Target, an ABM domain-containing protein from the SAR202 cluster: MAHVLVKFSVESYAKWRPMFNANESFRAQAGCQSAQVFRDGNNPFEILVLFEWDELENARKFSTSPELKAAMEESGVKGEAQFNFLHEV

Starting minibinder: SASAQYLRVRRVAREAAERVLRVRGGSDLEIFARLVAMLMAQTSPERLIEEPLEEAVERFAREVRRAGLPVDPRHRRFLREVLRIVRRELRR

Co-folded model of the target and the binder:
Amino acid sequence: MAHVLVKFSVESYAKWRPMFNANESFRAQAGCQSAQVFRDGNNPFEILVLFEWDELENARKFSTSPELKAAMEESGVKGEAQFNFLHEV
Amino acid sequence: SASAQYLRVRRVAREAAERVLRVRGGSDLEIFARLVAMLMAQTSPERLIEEPLEEAVERFAREVRRAGLPVDPRHRRFLREVLRIVRRELRR
């Protein structure tokens, strides 16, 4: 099991969250096992998601996919997302 | 291939949803329109074309509700109109 922590800004949490939820099946087909969503404690427009993936390689492929890029644009993600690919220690 | 197919359906669905949104209006439909287009992009063109229309409307309505938005008769009418346009465009 691999983990990915992703940080990004959104135009509106209320607009972003349903679209994020709707992508659950799409992420699961790519190898995502779970997602835990956080809002930054100091900036409410900053979102962090801790994902659990079957393999880091699948997470890396998904992170650069045109499908993800399109979904982020549609859901109002601003700028670039920061990806941290993690091994549990 | 899979990425090209996804992006094609996304473009068609977004354009269809925006067209219907311009006719029906309302800020409450704006989020619904974006969500519907995204969900359709995750469905194969074959299924979008061949699934019985009312079954597709109900399936997408369920997915929208799972995503956290309400669905009433106005939303169902919106969905149906968008699906009709999308099917026509994908058959070309």
């Amino acid at each position: 099991m691999a983990h990915v922590l992703v940080k990004f800004s959104v135009e509106s949490y209320a607009k972003w969250r349903p679209m994020f939820n709707a992508n659950e099946s799409f992420r699961a087909q790519a190898g995502c096992q779970s997602a835990q969503v956080f809002r930054d404690g100091n900036n409410p427009f900053e979102i962090l998601v801790l994902f659990e993936w079957d393999e880091l390689e699948n997470a890396r492929k998904f992170s650069t996919s045109p499908e993800l890029k399109a979904a982020m644009e549609e859901s109002g993600v601003k700028g670039e997302a920061q990806f941290n690919f993690l091994h549990e220690v | 291939s899979a990425s090209a197919q996804y992006l094609r359906v996304r473009r068609v669905a977004r354009e269809a949803a925006e067209r219907v949104l311009r006719v029906r209006g309302g800020s409450d439909l704006e989020i619904f329109a974006r969500l519907v287009a995204m969900l359709m992009a995750q469905t194969s063109p074959e299924r979008l074309i061949e699934e019985p229309l009312e079954e597709a409307v109900e399936r997408f309505a369920r997915e929208v509700r799972r995503a956290g938005l309400p669905v009433d008769p106005r939303h169902r009418r919106f969905l149906r109109e968008v699906l009709r346009i999308v099917r026509r465009e994908l058959r070309r």

All structures and binding effects described here were inferred by computation, and none was observed experimentally.

## Candidate 1: S27P

Computed for S27P: tighter binding to the target. Neither serine nor proline at this position in the binder's helix 2 made a steady target contact. Elsewhere, binder Arg34 no longer sat close to target Lys15. Relief of that repulsion between positive charges may have helped, as may proline's stiffer backbone, but both explanations were indirect. This candidate became the current lead.

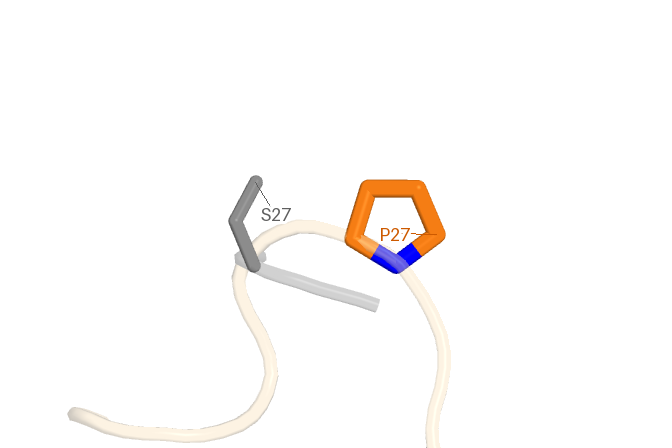
S27P, with no target residue near enough to draw; close-ups show the old side chain in gray, the new one in orange and target residues in blue. Each close-up shows one of several predicted models, with close polar atoms joined by dashes; a bond that most other predictions lack is treated as absent in the text.

## Candidate 2: Q42V

When Q42V was introduced, the predicted complex was far weaker. Binder Gln42, in helix 2, had hydrogen-bonded to target Asn23 and rested against target Phe26. Valine is shorter and has no polar side-chain group, so it could not supply that bond. No reliable binding arrangement emerged, and glutamine stayed.

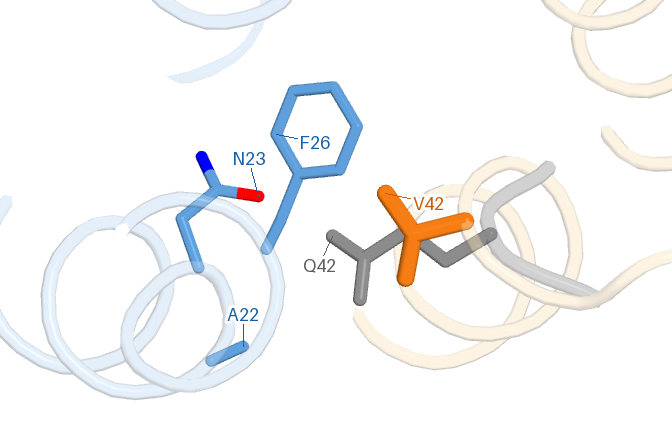
Q42V beside target Ala22, Asn23 and Phe26.

## Candidate 3: M38R

With the current lead as the baseline, M38R sharply lowered predicted affinity. Binder Met38, in helix 2, had nestled against target Met19, Asn23 and Ala71. The variant could not be placed with confidence, probably because arginine brought a bulky charged group into a largely nonpolar site.

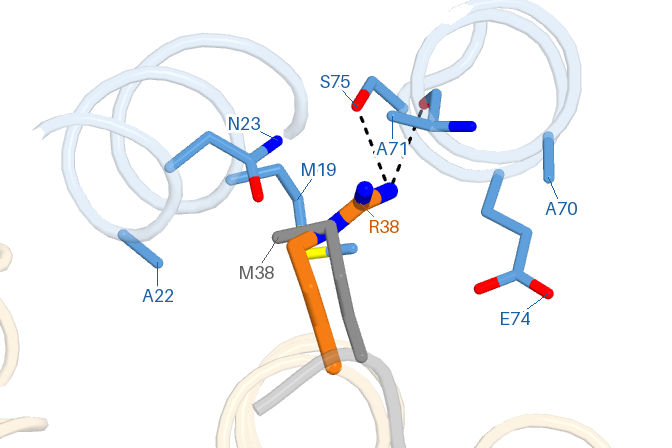
M38R among target Met19, Ala22, Asn23, Ala70, Ala71, Glu74 and Ser75.

## Candidate 4: S3R

Predicted affinity after S3R was greatly reduced. Binder Ser3, in helix 1, had formed a hydrogen bond with target Glu67. Arginine can pair with glutamate, yet here it yielded no dependable complex. Complementary charge was apparently not enough where a short side chain had already reached its partner.

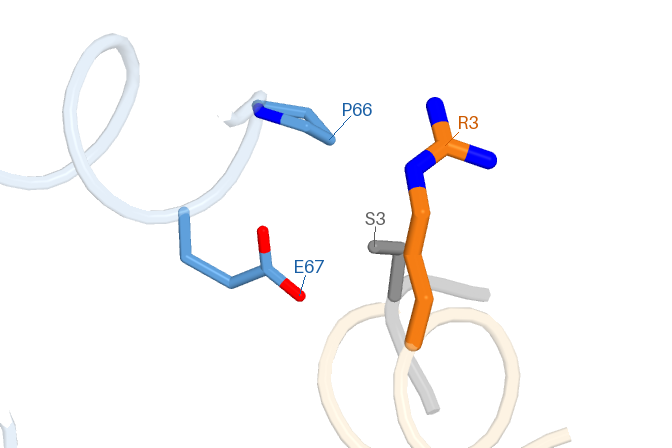
S3R near target Pro66 and Glu67.

## Candidate 5: Y6N

For this binder, Y6N was predicted to hinder binding severely. The ring of binder Tyr6, in helix 1, had lain against target Glu67. The variant's binding mode was uncertain, but the small, polar asparagine would plausibly have covered much less of that surface.

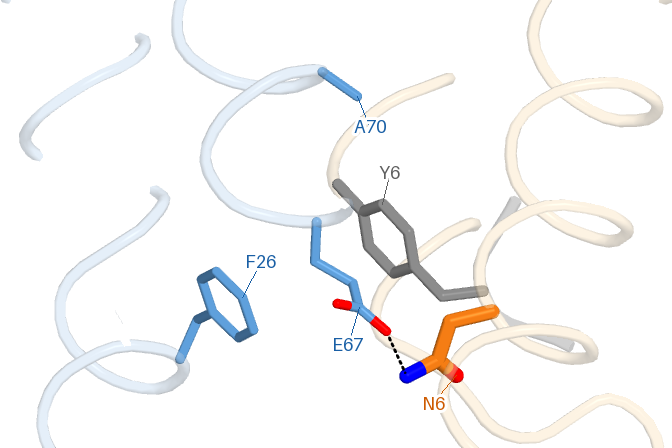
Y6N with target Phe26, Glu67 and Ala70.

## Candidate 6: L7D

The calculation for L7D gave much weaker binding. Binder Leu7, in helix 1, had only grazed target Pro66 and Ala70, yet aspartate left no credible model of the complex. A carboxylate likely suited these nonpolar neighbors poorly, and aspartate also favors helices less than leucine does.

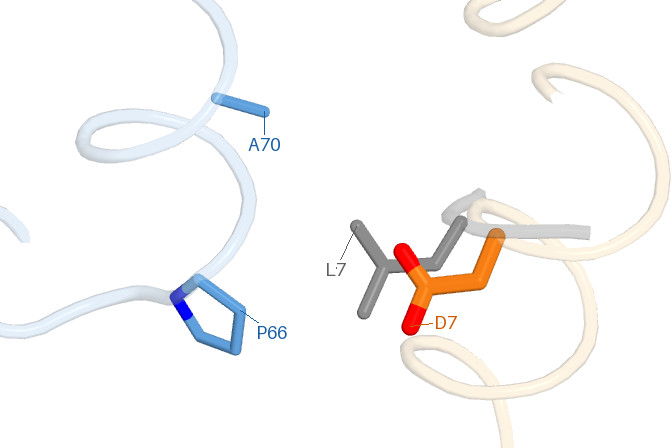
L7D facing target Pro66 and Ala70.

## Candidate 7: Q42N

With Q42N in place, the modelled complex was much weaker. Asparagine retained the amide of binder Gln42 on a side chain one carbon shorter, but gave no trustworthy bound structure. This suggested that reach mattered in engaging target Asn23 and Phe26.

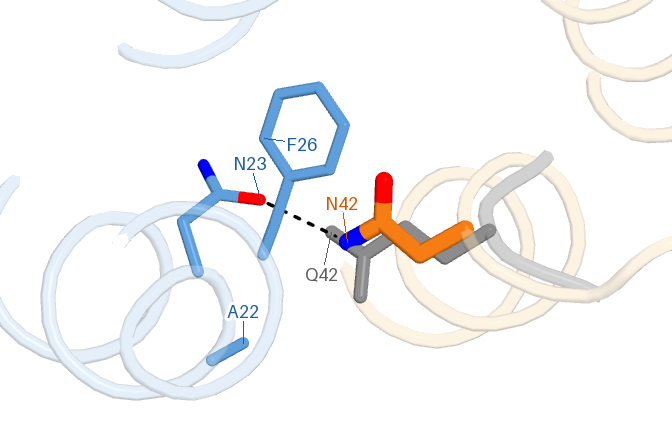
Q42N alongside target Ala22, Asn23 and Phe26.

## Candidate 8: Q42F

Relative to the current lead, Q42F lowered predicted affinity. Binder Phe42 pressed against both target Asn23 and Phe26, but the hydrogen bond to Asn23 was gone. A new salt bridge between binder Arg10 and target Glu73 did not make up the difference. Bulk seemed to preserve packing without replacing the amide's contribution, and glutamine was kept.

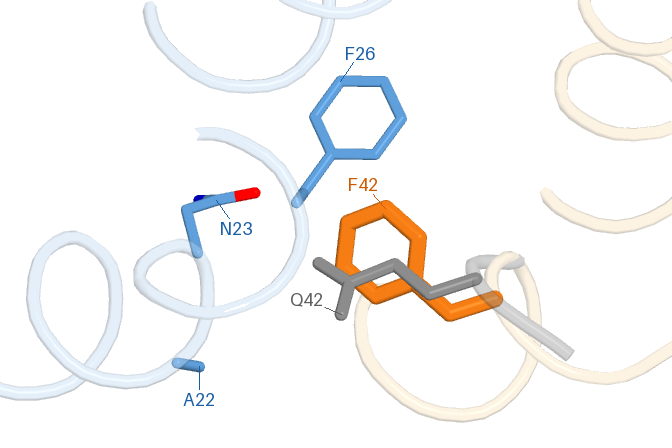
Q42F next to target Ala22, Asn23 and Phe26.

## Candidate 9: L7F

Computed affinity after L7F was improved. Where binder Leu7 had merely brushed target Pro66 and Ala70, phenylalanine packed against both and also reached target Glu67. The broad ring probably filled space that leucine had left open, consistent with the nonpolar preference suggested by L7D. The current lead now carried S27P and L7F.

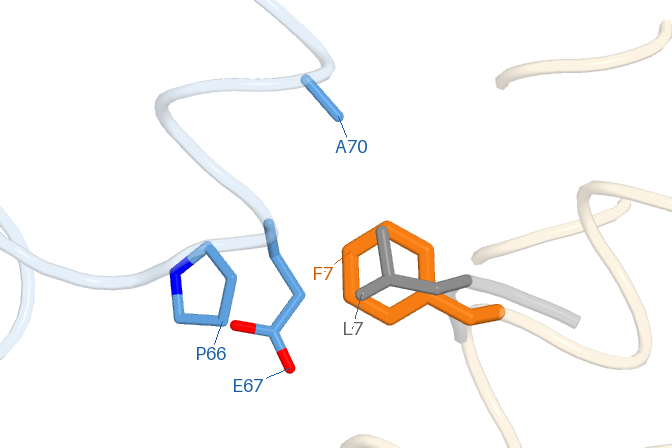
L7F with target Pro66, Glu67 and Ala70.

## Candidate 10: P70S

P70S was essentially neutral for predicted binding. Binder Pro70 lay in a loop with no lasting target contact, and serine made none either, which fitted the lack of effect. The substitution was not carried forward.

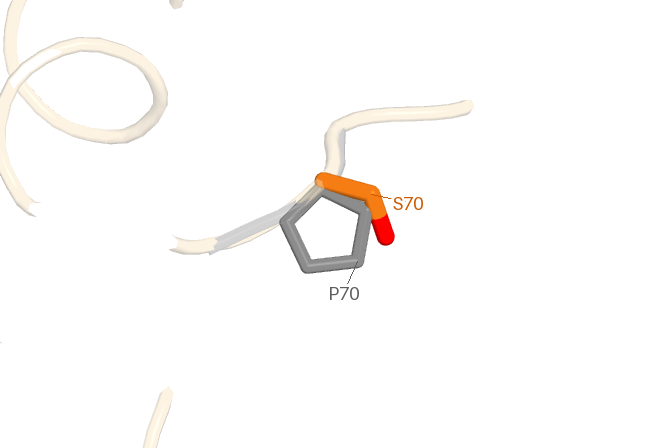
P70S, with no target residue close enough to be shown.

## Candidate 11: A67K

Computed for A67K: far weaker binding. Binder Ala67, in helix 4, had tucked against target Pro18 and Ala22 while making a backbone hydrogen bond to target Asn21. Lysine gave no convincing complex. So close an approach probably left little room for a long, charged side chain.

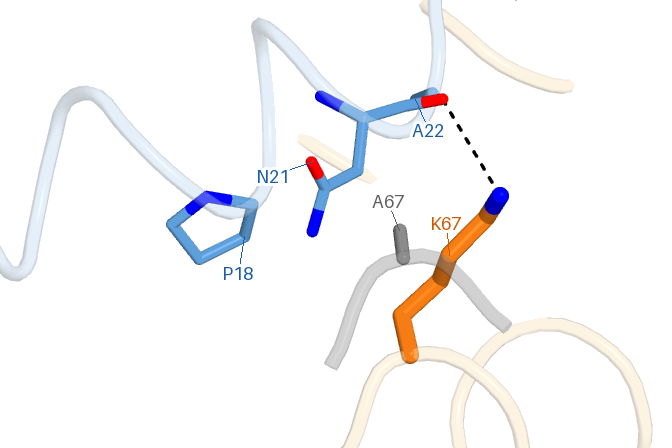
A67K beside target Pro18, Asn21 and Ala22.

## Candidate 12: Y6E

When Y6E was introduced, the predicted complex weakened greatly. In the current lead, binder Tyr6 packed against target Phe26 as well as Glu67. Glutamate removed the ring and would have set a negative charge near Glu67, and the variant had no well-defined placement. Since neutral asparagine had also fared badly, loss of the ring was the likely common cause.

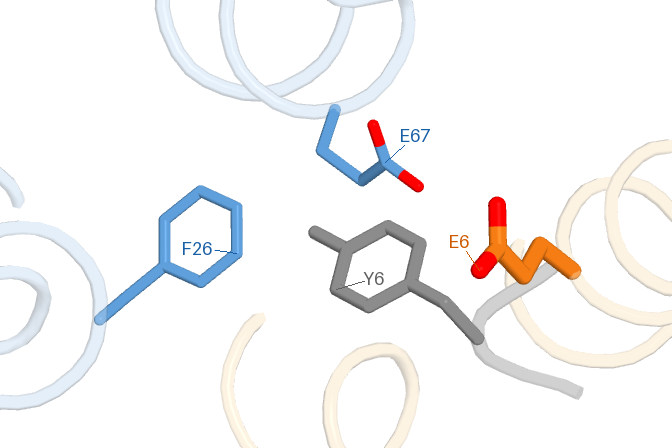
Y6E near target Phe26 and Glu67.

## Candidate 13: A67R

Against the current lead, A67R markedly lowered computed affinity. The snug fit of binder Ala67 against target Pro18 and Ala22 gave way to an uncertain binding mode. Arginine, like lysine, is long and positive, so these substitutions alone could not separate size from charge.

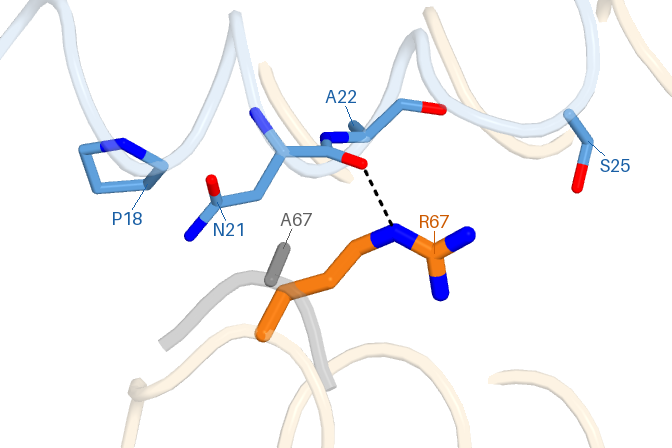
A67R among target Pro18, Asn21, Ala22 and Ser25.

## Candidate 14: Q42V

Predicted affinity after Q42V, now made on the lead containing L7F, was reduced. This time a complex could be modelled: binder Val42 kept contact with target Phe26 but lacked the hydrogen bond to target Asn23, while binder Met38 gained packing against target Glu74. The added contact from binder Phe7 may have helped hold the arrangement together, but glutamine remained preferable.

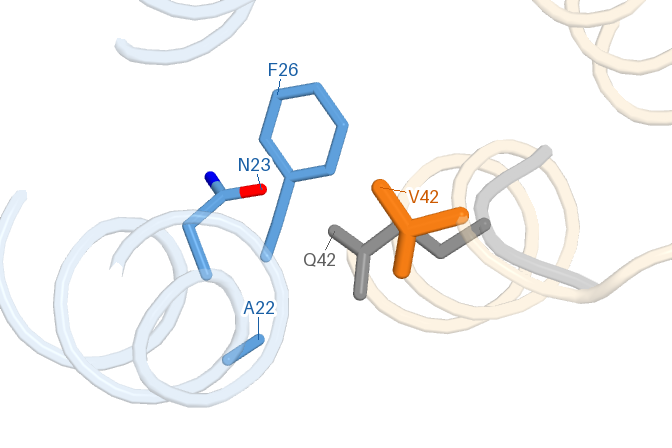
Q42V with target Ala22, Asn23 and Phe26.

## Candidate 15: M38R

For the lead containing L7F, M38R again strongly hindered predicted binding. Binder Met38 had rested against target Met19 and Ala71, and arginine once more produced no reliable complex. The repeat supported the inference that this site needed a nonpolar side chain, even with the acidic target Glu74 nearby.

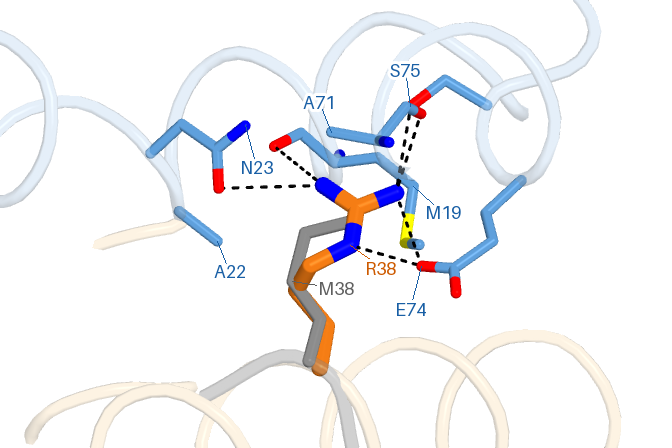
M38R amid target Met19, Ala22, Asn23, Ala71, Glu74 and Ser75.

## Candidate 16: A67Y

The calculation for A67Y gave far weaker binding, with no confidently placed complex. Tyrosine is uncharged, yet like lysine and arginine it could not stand in for binder Ala67. Size was therefore the simplest shared explanation: a large side chain would crowd target Pro18 and Ala22 and could disrupt the backbone hydrogen bond to target Asn21.

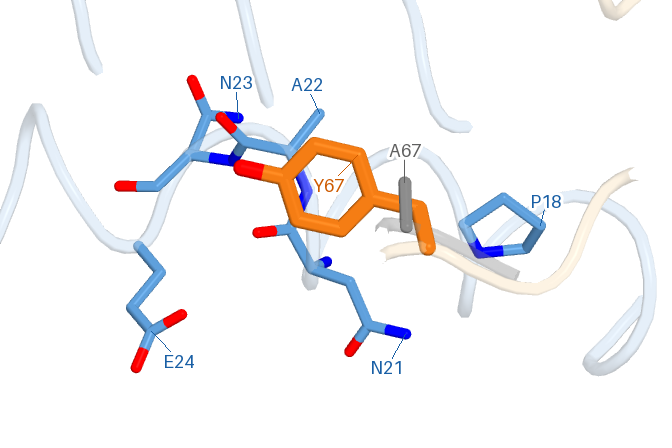
A67Y, laid onto the earlier design's pose, with target Pro18, Asn21, Ala22, Asn23 and Glu24.

## Candidate 17: I31L

With I31L introduced, the modelled complex was tighter. Binder Ile31, in helix 2, had packed against target Lys15; leucine kept that contact and extended to target Met19. Binder Gln42 also gained a hydrogen bond to the backbone of target Ala22. Leucine is the same size as isoleucine but branches farther from the backbone, which may have let the helix seat more closely. This candidate became the current lead.

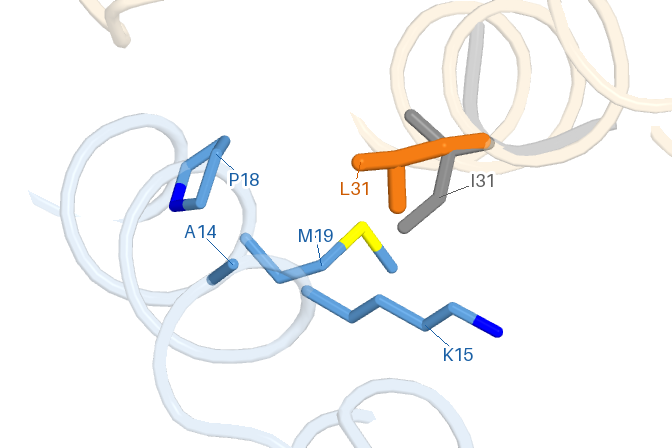
I31L beside target Ala14, Lys15, Pro18 and Met19.

## The resulting design

The best design overall combined S27P, L7F and I31L. It was predicted to bind far better than the starting minibinder, with a confidently modelled interface.

Final sequence: SASAQYFRVRRVAREAAERVLRVRGGPDLELFARLVAMLMAQTSPERLIEEPLEEAVERFAREVRRAGLPVDPRHRRFLREVLRIVRRELRR

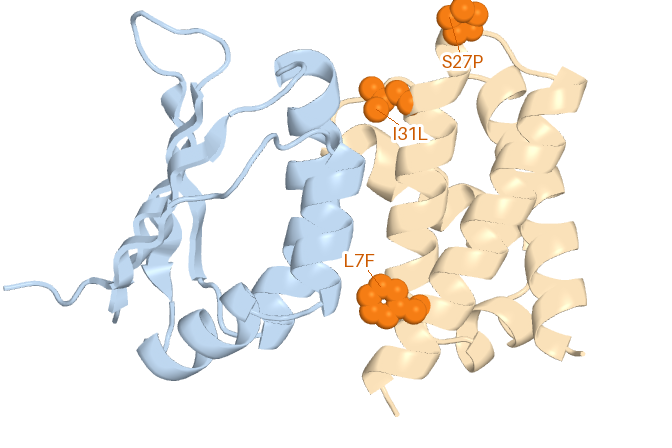
The whole final complex, with the target in pale blue, the binder in pale orange and side chains that differ from the start as orange spheres.

## What this target wanted from a binder

Along the target helix carrying Pro66, Glu67 and Ala70, the predictions favored aromatic rings at binder positions 6 and 7, and the short hydrogen-bonding serine at position 3. Binder Arg10 and Arg14 formed salt bridges with target Glu74, although neither was varied.

Across target Lys15, Pro18, Met19 and Ala22, the predictions favored close, mostly nonpolar packing: leucine at binder position 31, methionine at 38 and the small alanine at 67. Binder Arg34, Leu35, Leu39 and Leu69 also covered this surface but went untested. At binder position 42, glutamine was preferred, apparently because it had both the length to lie against target Phe26 and an amide to bond with target Asn23 and the Ala22 backbone. Away from the interface, proline was favored over serine at binder position 27.

The predictions argued against arginine at binder positions 3 and 38, polar or acidic replacements at 6 and 7, shorter or nonpolar side chains at 42, and bulk at 67.